Substitutions in a minibinder against a TetR family regulator

The target was a bacterial TetR family transcriptional regulator.

Target sequence: MTNSAATTNRPGKRERLVAAACELVYRQGVARTTLADIAQAADVPVGNVYYYFKTKDDIIAAVVRARADQIESALAALERRHRSPKGRLKGLIGLLAEQANSMAQYGCPHGTLCSELAKHTADPLAAPLMQIPLAWAEQQFRAMGRRDAPDLAIELVSAYQGSAVLASALAEPELMARRTRRLEKWIDALGA

Starting minibinder sequence: SERARRLVAAYSGNPEASRLMARAVAGGPLSPEEAEHLRIRMFFIGPVEQLRVIRELEERGRQ

Co-folded model of the target and the binder:
């Protein structure tokens, strides 16, 4: 069974438009993505798009919110699955290896969007995509008793963003697995 | 659809996550634990549509 229009649980047009925009923005960037592209990918008539979004900027803001919601949901799930802060951090780090092929092709969906929008506007519209994982990681390092928790959080997020940049710039998905192993060892070497 | 295939392929580094995502895209039920595994994997890759579908499938599985 697909999630096609045969059930009452089919996502509405707005939700489909945002999901399609998330994928297109990730694969080809904001500049190369039009409202018509998004409508076609979402299986929504282009004339209907204007009922939900007046401009491309409106749908990009919705993309940022949707990515932030995904981040928050994933982190909450990590907290439910892992009782220790070290386990939670390693659970996040492990995702780098699991998704290496996508990251080598397109980079990190959070970092690439932040970088692209920074060139487009002075307003840091995508900042939550970094702020949320930074705050969460800081909480975990603080729970490990670390007084340097803010700096450790910056180091962690910088490391996985930099790993994604290198993997995509060099077309080397195997780099993600190497970086994952070293980051896991780094976390293990820190206190409980 | 082609988007659904790409979403499943995004998890090719974890065969179990790929299978669970394929089931979710097809509208099949997920246990609460299976839904959590997919929720975690959506940190980097996974659209908002998939997160909602996971919640709905989880609710069906609980009955």
């Amino acid at each position: 069974m697909t999630n096609s229009a045969a059930t009452t649980n089919r996502p509405g047009k707005r939700e489909r438009l945002v999901a399609a925009a998330c994928e297109l923005v990730y694969r080809q960037g904001v500049a190369r993505t039009t409202l018509a592209d998004i409508a076609q990918a979402a299986d929504v008539p282009v004339g209907n798009v204007y009922y939900y979004f007046k401009t491309k900027d409106d749908i990009i803001a919705a993309v940022v919110r949707a990515r932030a919601d995904q981040i928050e949901s994933a982190l909450a799930a990590l907290e439910r699955r892992h009782r220790s802060p070290k386990g939670r951090l390693k659970g996040l780090i492990g995702l780098l290896a699991e998704q290496a092929n996508s990251m080598a092709q397109y980079g990190c969906p959070h970092g690439t969007l932040c970088s692209e929008l920074a060139k487009h506007t002075a307003d840091p519209l995508a900042a939550p995509l970094m702020q949320i994982p930074l705050a969460w990681a800081e909480q975990q390092f603080r729970a490990m008793g670390r007084r340097d928790a803010p700096d450790l959080a910056i180091e962690l997020v910088s490391a996985y963003q930099g790993s994604a940049v290198l993997a995509s710039a060099l077309a080397e998905p195997e780099l993600m697995a190497r970086r994952t192993r070293r980051l896991e060892k780094w976390i293990d070497a820190l206190g409980a | 659809s082609e988007r659904a295939r790409r979403l499943v392929a995004a998890y090719s580094g974890n065969p179990e996550a790929s299978r669970l995502m394929a089931r979710a895209v097809a509208g099949g039920p997920l246990s609460p634990e299976e839904a959590e595994h997919l929720r975690i994997r959506m940190f980097f890759i996974g659209p908002v549509e998939q997160l909602r579908v996971i919640r709905e499938l989880e609710e069906r599985g609980r009955q």

All structures and effects on binding were computed predictions, not measurements.

Step 1 was S12Q+A26V. The binder's loop residue Ser12 grazed target Asn101, and its Ala26, in helix 2, grazed target Thr2. The variant probably bound the target far worse, according to the prediction, and was dropped. No reliable complex emerged, and such faint original contacts did not explain why.

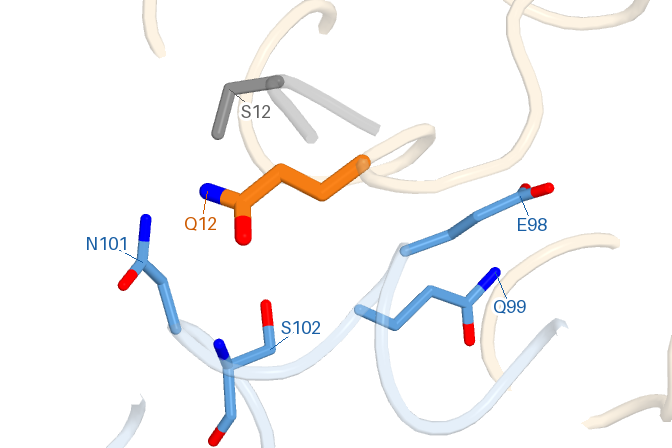
S12Q overlaid on the earlier pose, with the old side chain gray, the new one orange and target Glu98, Gln99, Asn101 and Ser102 blue. Dashes in these pictures mark polar contacts in a single prediction; the discussion ignores those that don't recur across predictions.

Step 2 was R3V+R39P. Binder Arg3, in helix 1, hydrogen-bonded to the backbone of target Ala41, while binder Arg39, in helix 3, rested on target Ala77 near the target's like-charged Arg80. The pair was a large predicted regression from the running best and was discarded. The binder could not be placed with confidence. Proline may have disrupted helix 3, although neither substitution was tested alone.

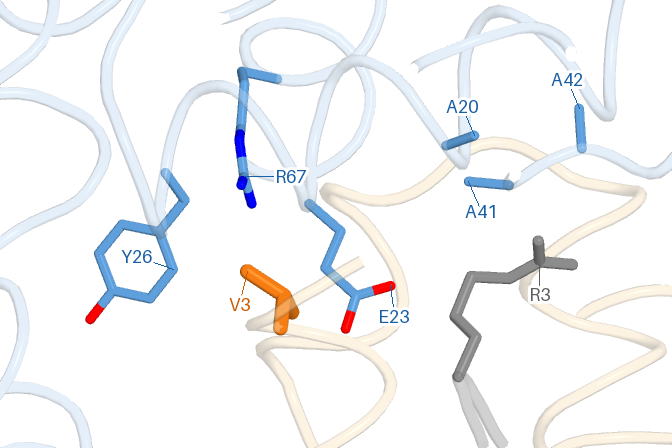
R3V overlaid on the earlier pose, near target Glu23, Ala41 and Ala42.

Step 3, R60Y, changed a residue in binder helix 4 that had no stable target contact. The modelled complex was likely much looser than with the running best, so arginine stayed. The binding position became uncertain, for reasons the contacts did not reveal.

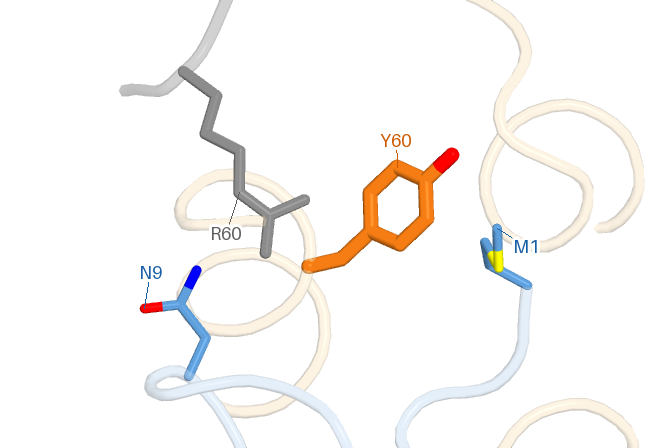
R60Y overlaid on the earlier pose, near target Met1 and Asn9.

Step 4 was F44L. The binder's loop residue Phe44 nestled among target Leu95, Leu96, Met103, Cys108, His110 and Tyr160, and its backbone hydrogen-bonded to target Arg67. The substitution compromised predicted affinity and was not kept. No dependable arrangement was found. Leucine is hydrophobic too, but probably filled this largely nonpolar pocket less well than the bigger, flat ring.

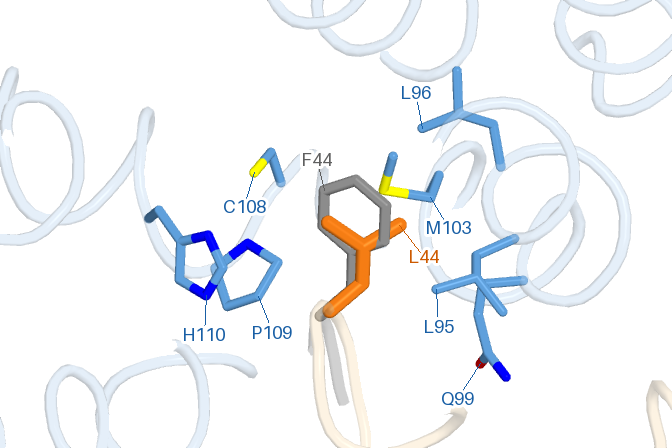
F44L among target Leu95, Leu96, Met103, Cys108 and His110.

Step 5, R3H+E49D, replaced binder Arg3, the partner of the target's Ala41 backbone, and binder Glu49, which leaned from helix 4 onto target Ala19. Predicted affinity was lost as a result, and the starting design remained the running best. The new contacts were unresolved. Either shorter side chain might have fallen short of its partner.

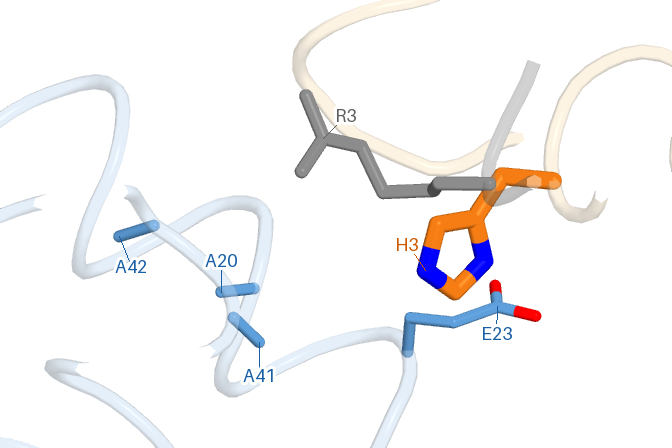
R3H near target Ala20, Glu23, Ala41 and Ala42.

Step 6 was G13K+L51N. Binder Gly13, in a loop, brushed target Glu98, and binder Leu51, in helix 4, lightly touched target Asp69, Gln70 and Ser73. This variant was predicted to bind far worse and was set aside. It had no well-defined place on the target. Losing glycine's flexibility or leucine's hydrophobic bulk could have unsettled the binder's own fold.

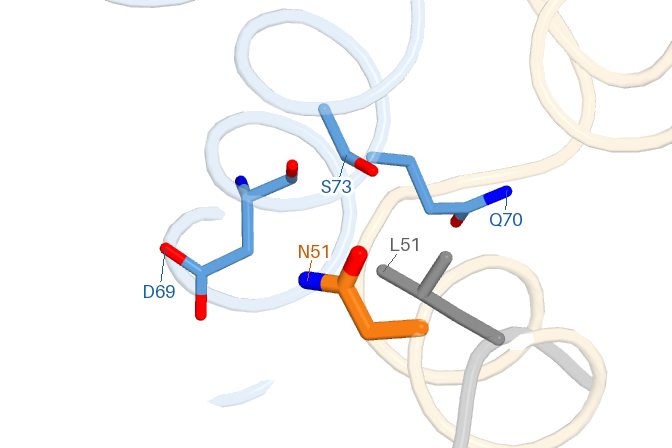
L51N overlaid on the earlier pose, near target Asp69, Gln70 and Ser73.

Step 7 was N14Y. The binder's loop residue Asn14 lay against target Glu98 and hydrogen-bonded to it. Computed binding showed a steep regression from the running best, so asparagine stayed. No trustworthy complex was obtained. A bulky ring probably could not reproduce the small amide's close polar contact.

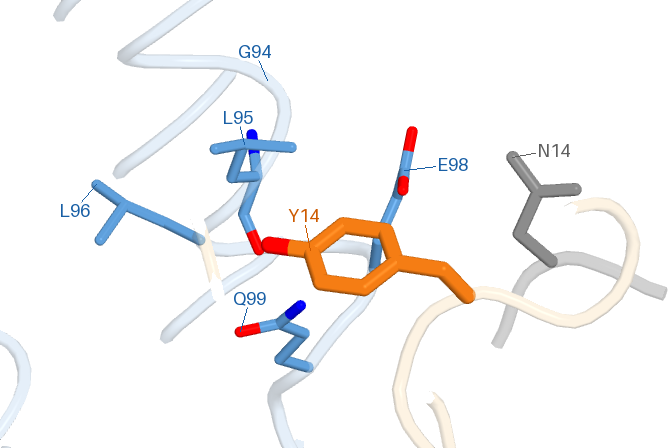
N14Y overlaid on the earlier pose, near target Leu95, Glu98 and Gln99.

Step 8, P47N, replaced a binder loop proline that only skimmed target Gln70. The modelled complex was likely much tighter, and the variant became the running best. Binder Asn47 hydrogen-bonded to target Glu23 and, through its backbone, to target Gln70. Target Gln99 also gained a backbone hydrogen bond from binder Ala10 while losing that from binder Arg41. Asparagine offers a backbone NH and a polar side chain, both absent in proline, which plausibly helped seat the loop on this polar surface.

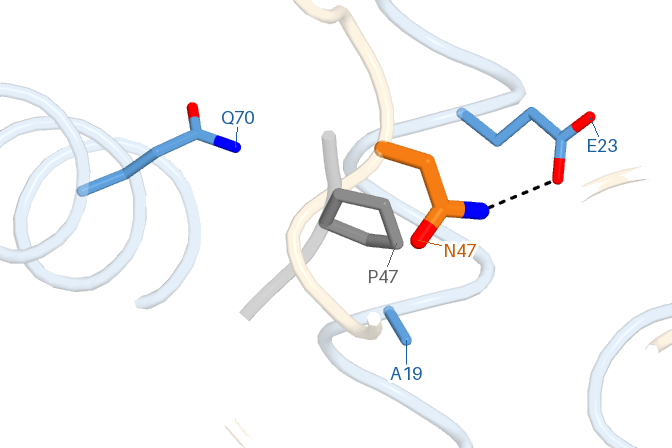
P47N near target Ala19, Glu23 and Gln70.

Step 9, A10N, changed the alanine in binder helix 1 whose backbone now bonded to target Gln99. The substitution severely compromised predicted affinity and was dropped. Binder Asn10 held no steady target contact, and binder Arg6 came close to the like charge of target Arg27. A small, helix-favoring residue probably let helix 1 sit better against the target.

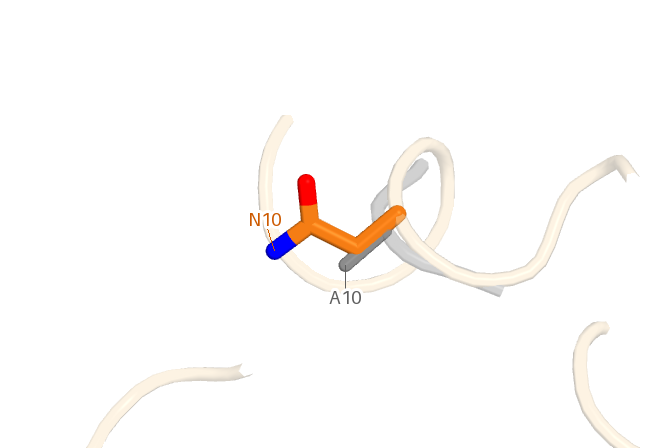
A10N, with no target residue close enough to be drawn.

Step 10 was E56P+R60K, both in binder helix 4. Its Glu56 touched target Thr8 and hydrogen-bonded to the backbone of target Asn9, while its Arg60 bonded to the backbone of target Thr7. Computed affinity was lost as a result, and neither substitution was kept. Neither new residue held a stable contact, and binder Arg55 lost its salt bridge to target Asp69. Proline may have distorted the helix, though its effect was not isolated.

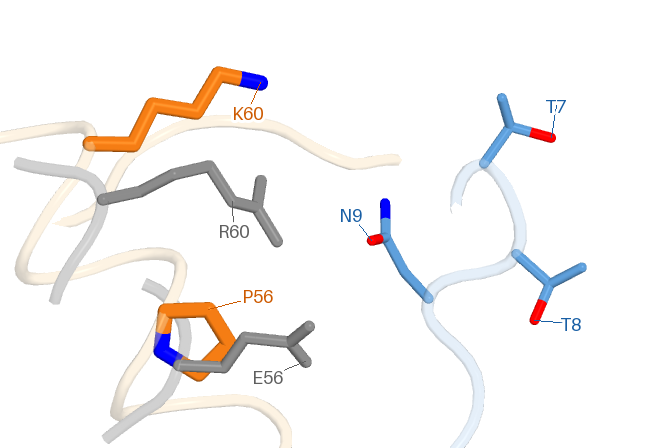
E56P+R60K near target Thr7, Thr8 and Asn9.

Step 11 was F43I+I45Q. Binder Phe43, in helix 3, sat among target Ile71, Ala74, Leu75, Leu92, His110, Pro133 and Tyr160, and the backbone of binder loop residue Ile45 bonded to target Gln70. The variant was expected to bind far worse and was rejected. Binder Ile43 kept a backbone hydrogen bond to target His110 and touched target Leu95, but no longer reached the target's Leu92, Pro133 or Tyr160. Binder Gln45 added a backbone bond to target Arg67. An underfilled pocket was a plausible cause, although the glutamine may have contributed.

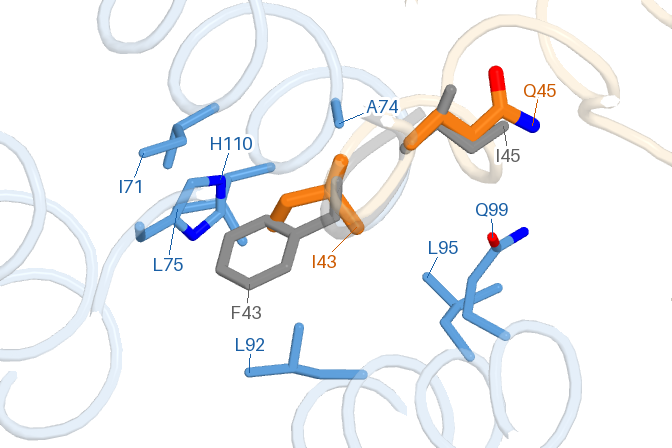
F43I+I45Q near target Ile71, Leu75, Leu92, Gln99 and His110.

Step 12 was E36D+M42S, both in binder helix 3. Its Glu36 touched target Ala77 and formed a salt bridge with target Arg80, and its Met42 lay against target Gln70. The pair was a predicted improvement on the running best and was carried forward with P47N. Binder Asp36 preserved the glutamate's contacts, and binder Ser42 made a backbone hydrogen bond to target Gln70. Binder His37 gained a bond to target Arg81, while binder Asn47 lost its bond to target Glu23, suggesting that it was dispensable. The shorter side chains may have let the helix settle better, but neither could be credited alone.

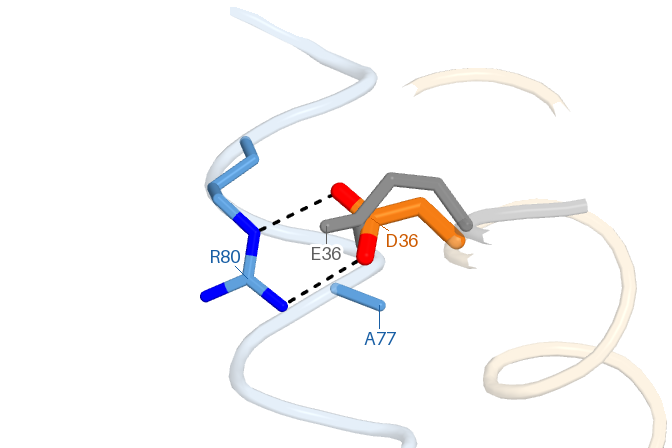
E36D near target Ala77 and Arg80.

Step 13 was R60V. Binder Arg60 now hydrogen-bonded to the backbone of target Ala6 and Thr7. The substitution boosted predicted affinity and joined the running best. Binder Val60 had no persistent target contact, but binder Ser42 gained a further hydrogen bond to target Gln70. The arginine's bonds were apparently unnecessary. The contacts did not explain why valine helped here when tyrosine had hurt the starting design.

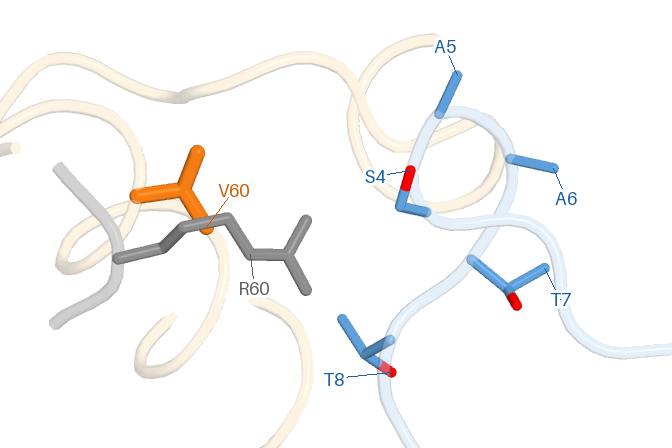
R60V near target Ala5, Ala6, Thr7 and Thr8.

Step 14, R39Y, replaced the arginine in binder helix 3 that sat near the positive charge of target Arg80. Modelled affinity was lost as a result, so arginine stayed. Binder Tyr39 rested on target Ser73, and other contacts were added, leaving the decline unexplained. Removing an apparent repulsion was not enough to improve the design.

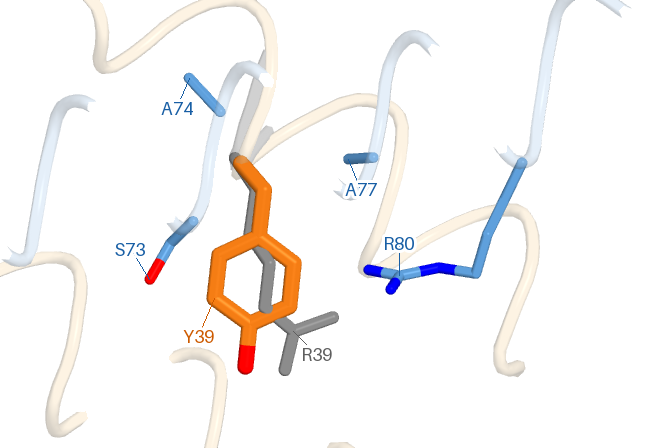
R39Y near target Ser73, Ala74, Ala77 and Arg80.

Step 15 was N14G+F44N. Binder Asn14 still bonded to target Glu98, and binder Phe44 occupied the pocket around target Leu95, Met103 and Tyr160. The variant was predicted to bind far worse and was discarded. No convincing complex formed. A small polar amide probably suited the pocket poorly, in keeping with F44L, although losing the bond to target Glu98 may also have mattered.

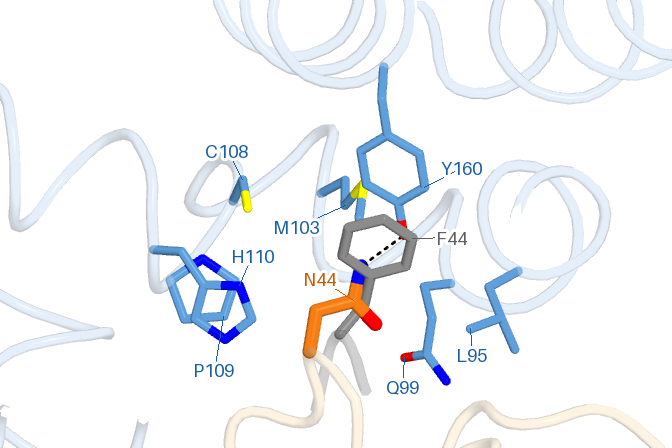
F44N among target Leu95, Met103, Cys108, His110 and Tyr160.

Step 16 was R52V+E56M, in binder helix 4. Its Arg52 formed a salt bridge with target Glu15, bonded to the backbone of target Asn9 and touched target Pro11, while its Glu56 now only grazed target Asn9. This was a computed regression from the running best and was not kept. Binder Val52 retained only the contact with target Pro11, and binder Met56 lay along target Asn9, Arg10 and Pro11. The added packing perhaps failed to replace the arginine's polar bonds.

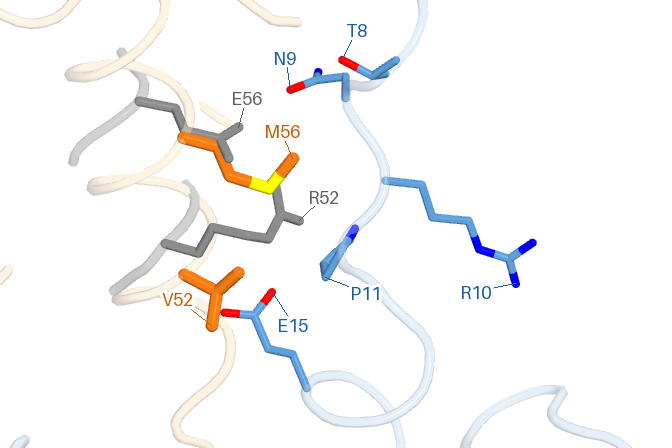
R52V+E56M near target Asn9, Arg10, Pro11 and Glu15.

The overall best design carried E36D+M42S+P47N+R60V and was predicted to bind far better than the start, with a confidently modelled interface.

Final sequence: SERARRLVAAYSGNPEASRLMARAVAGGPLSPEEADHLRIRSFFIGNVEQLRVIRELEEVGRQ

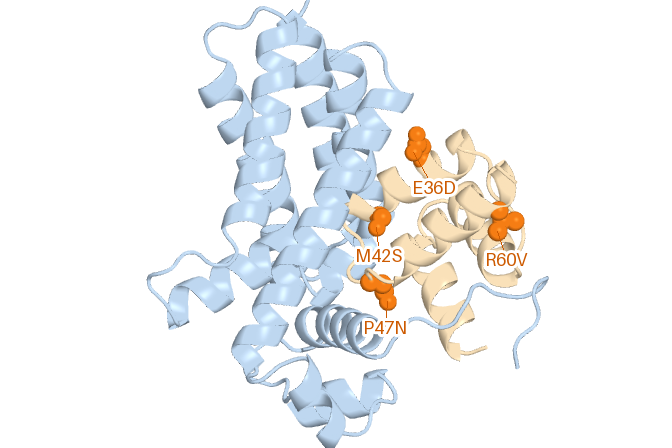
The final complex, with the target pale blue, the binder pale orange and side chains differing from the start as orange spheres.

The predictions favored large aromatic side chains at binder positions 43 and 44, filling the hydrophobic site around target Leu75, Leu92, Leu95 and Met103, with binder Ile40 alongside. Around that core they favored hydrogen bonds to target Gln70, from binder Ser42 and the backbones of binder Ile45 and Asn47. At the edges, the preferred binder had a small Ala10 by target Gln99, a compact polar Asn14 by target Glu98, an acidic Asp36 facing target Arg80, and basic Arg6, Arg41 and Arg52 facing target Glu23, Glu98 and Glu15, respectively. Valine was preferred at binder position 60.

The predictions disfavored a smaller residue at binder position 44, asparagine at 10, proline at 47, and tyrosine at 14, 39 or 60. Less certainly, because the evidence came from paired substitutions, they also argued against shrinking binder Phe43, removing the charge of binder Arg52, or putting proline into the binder's helices.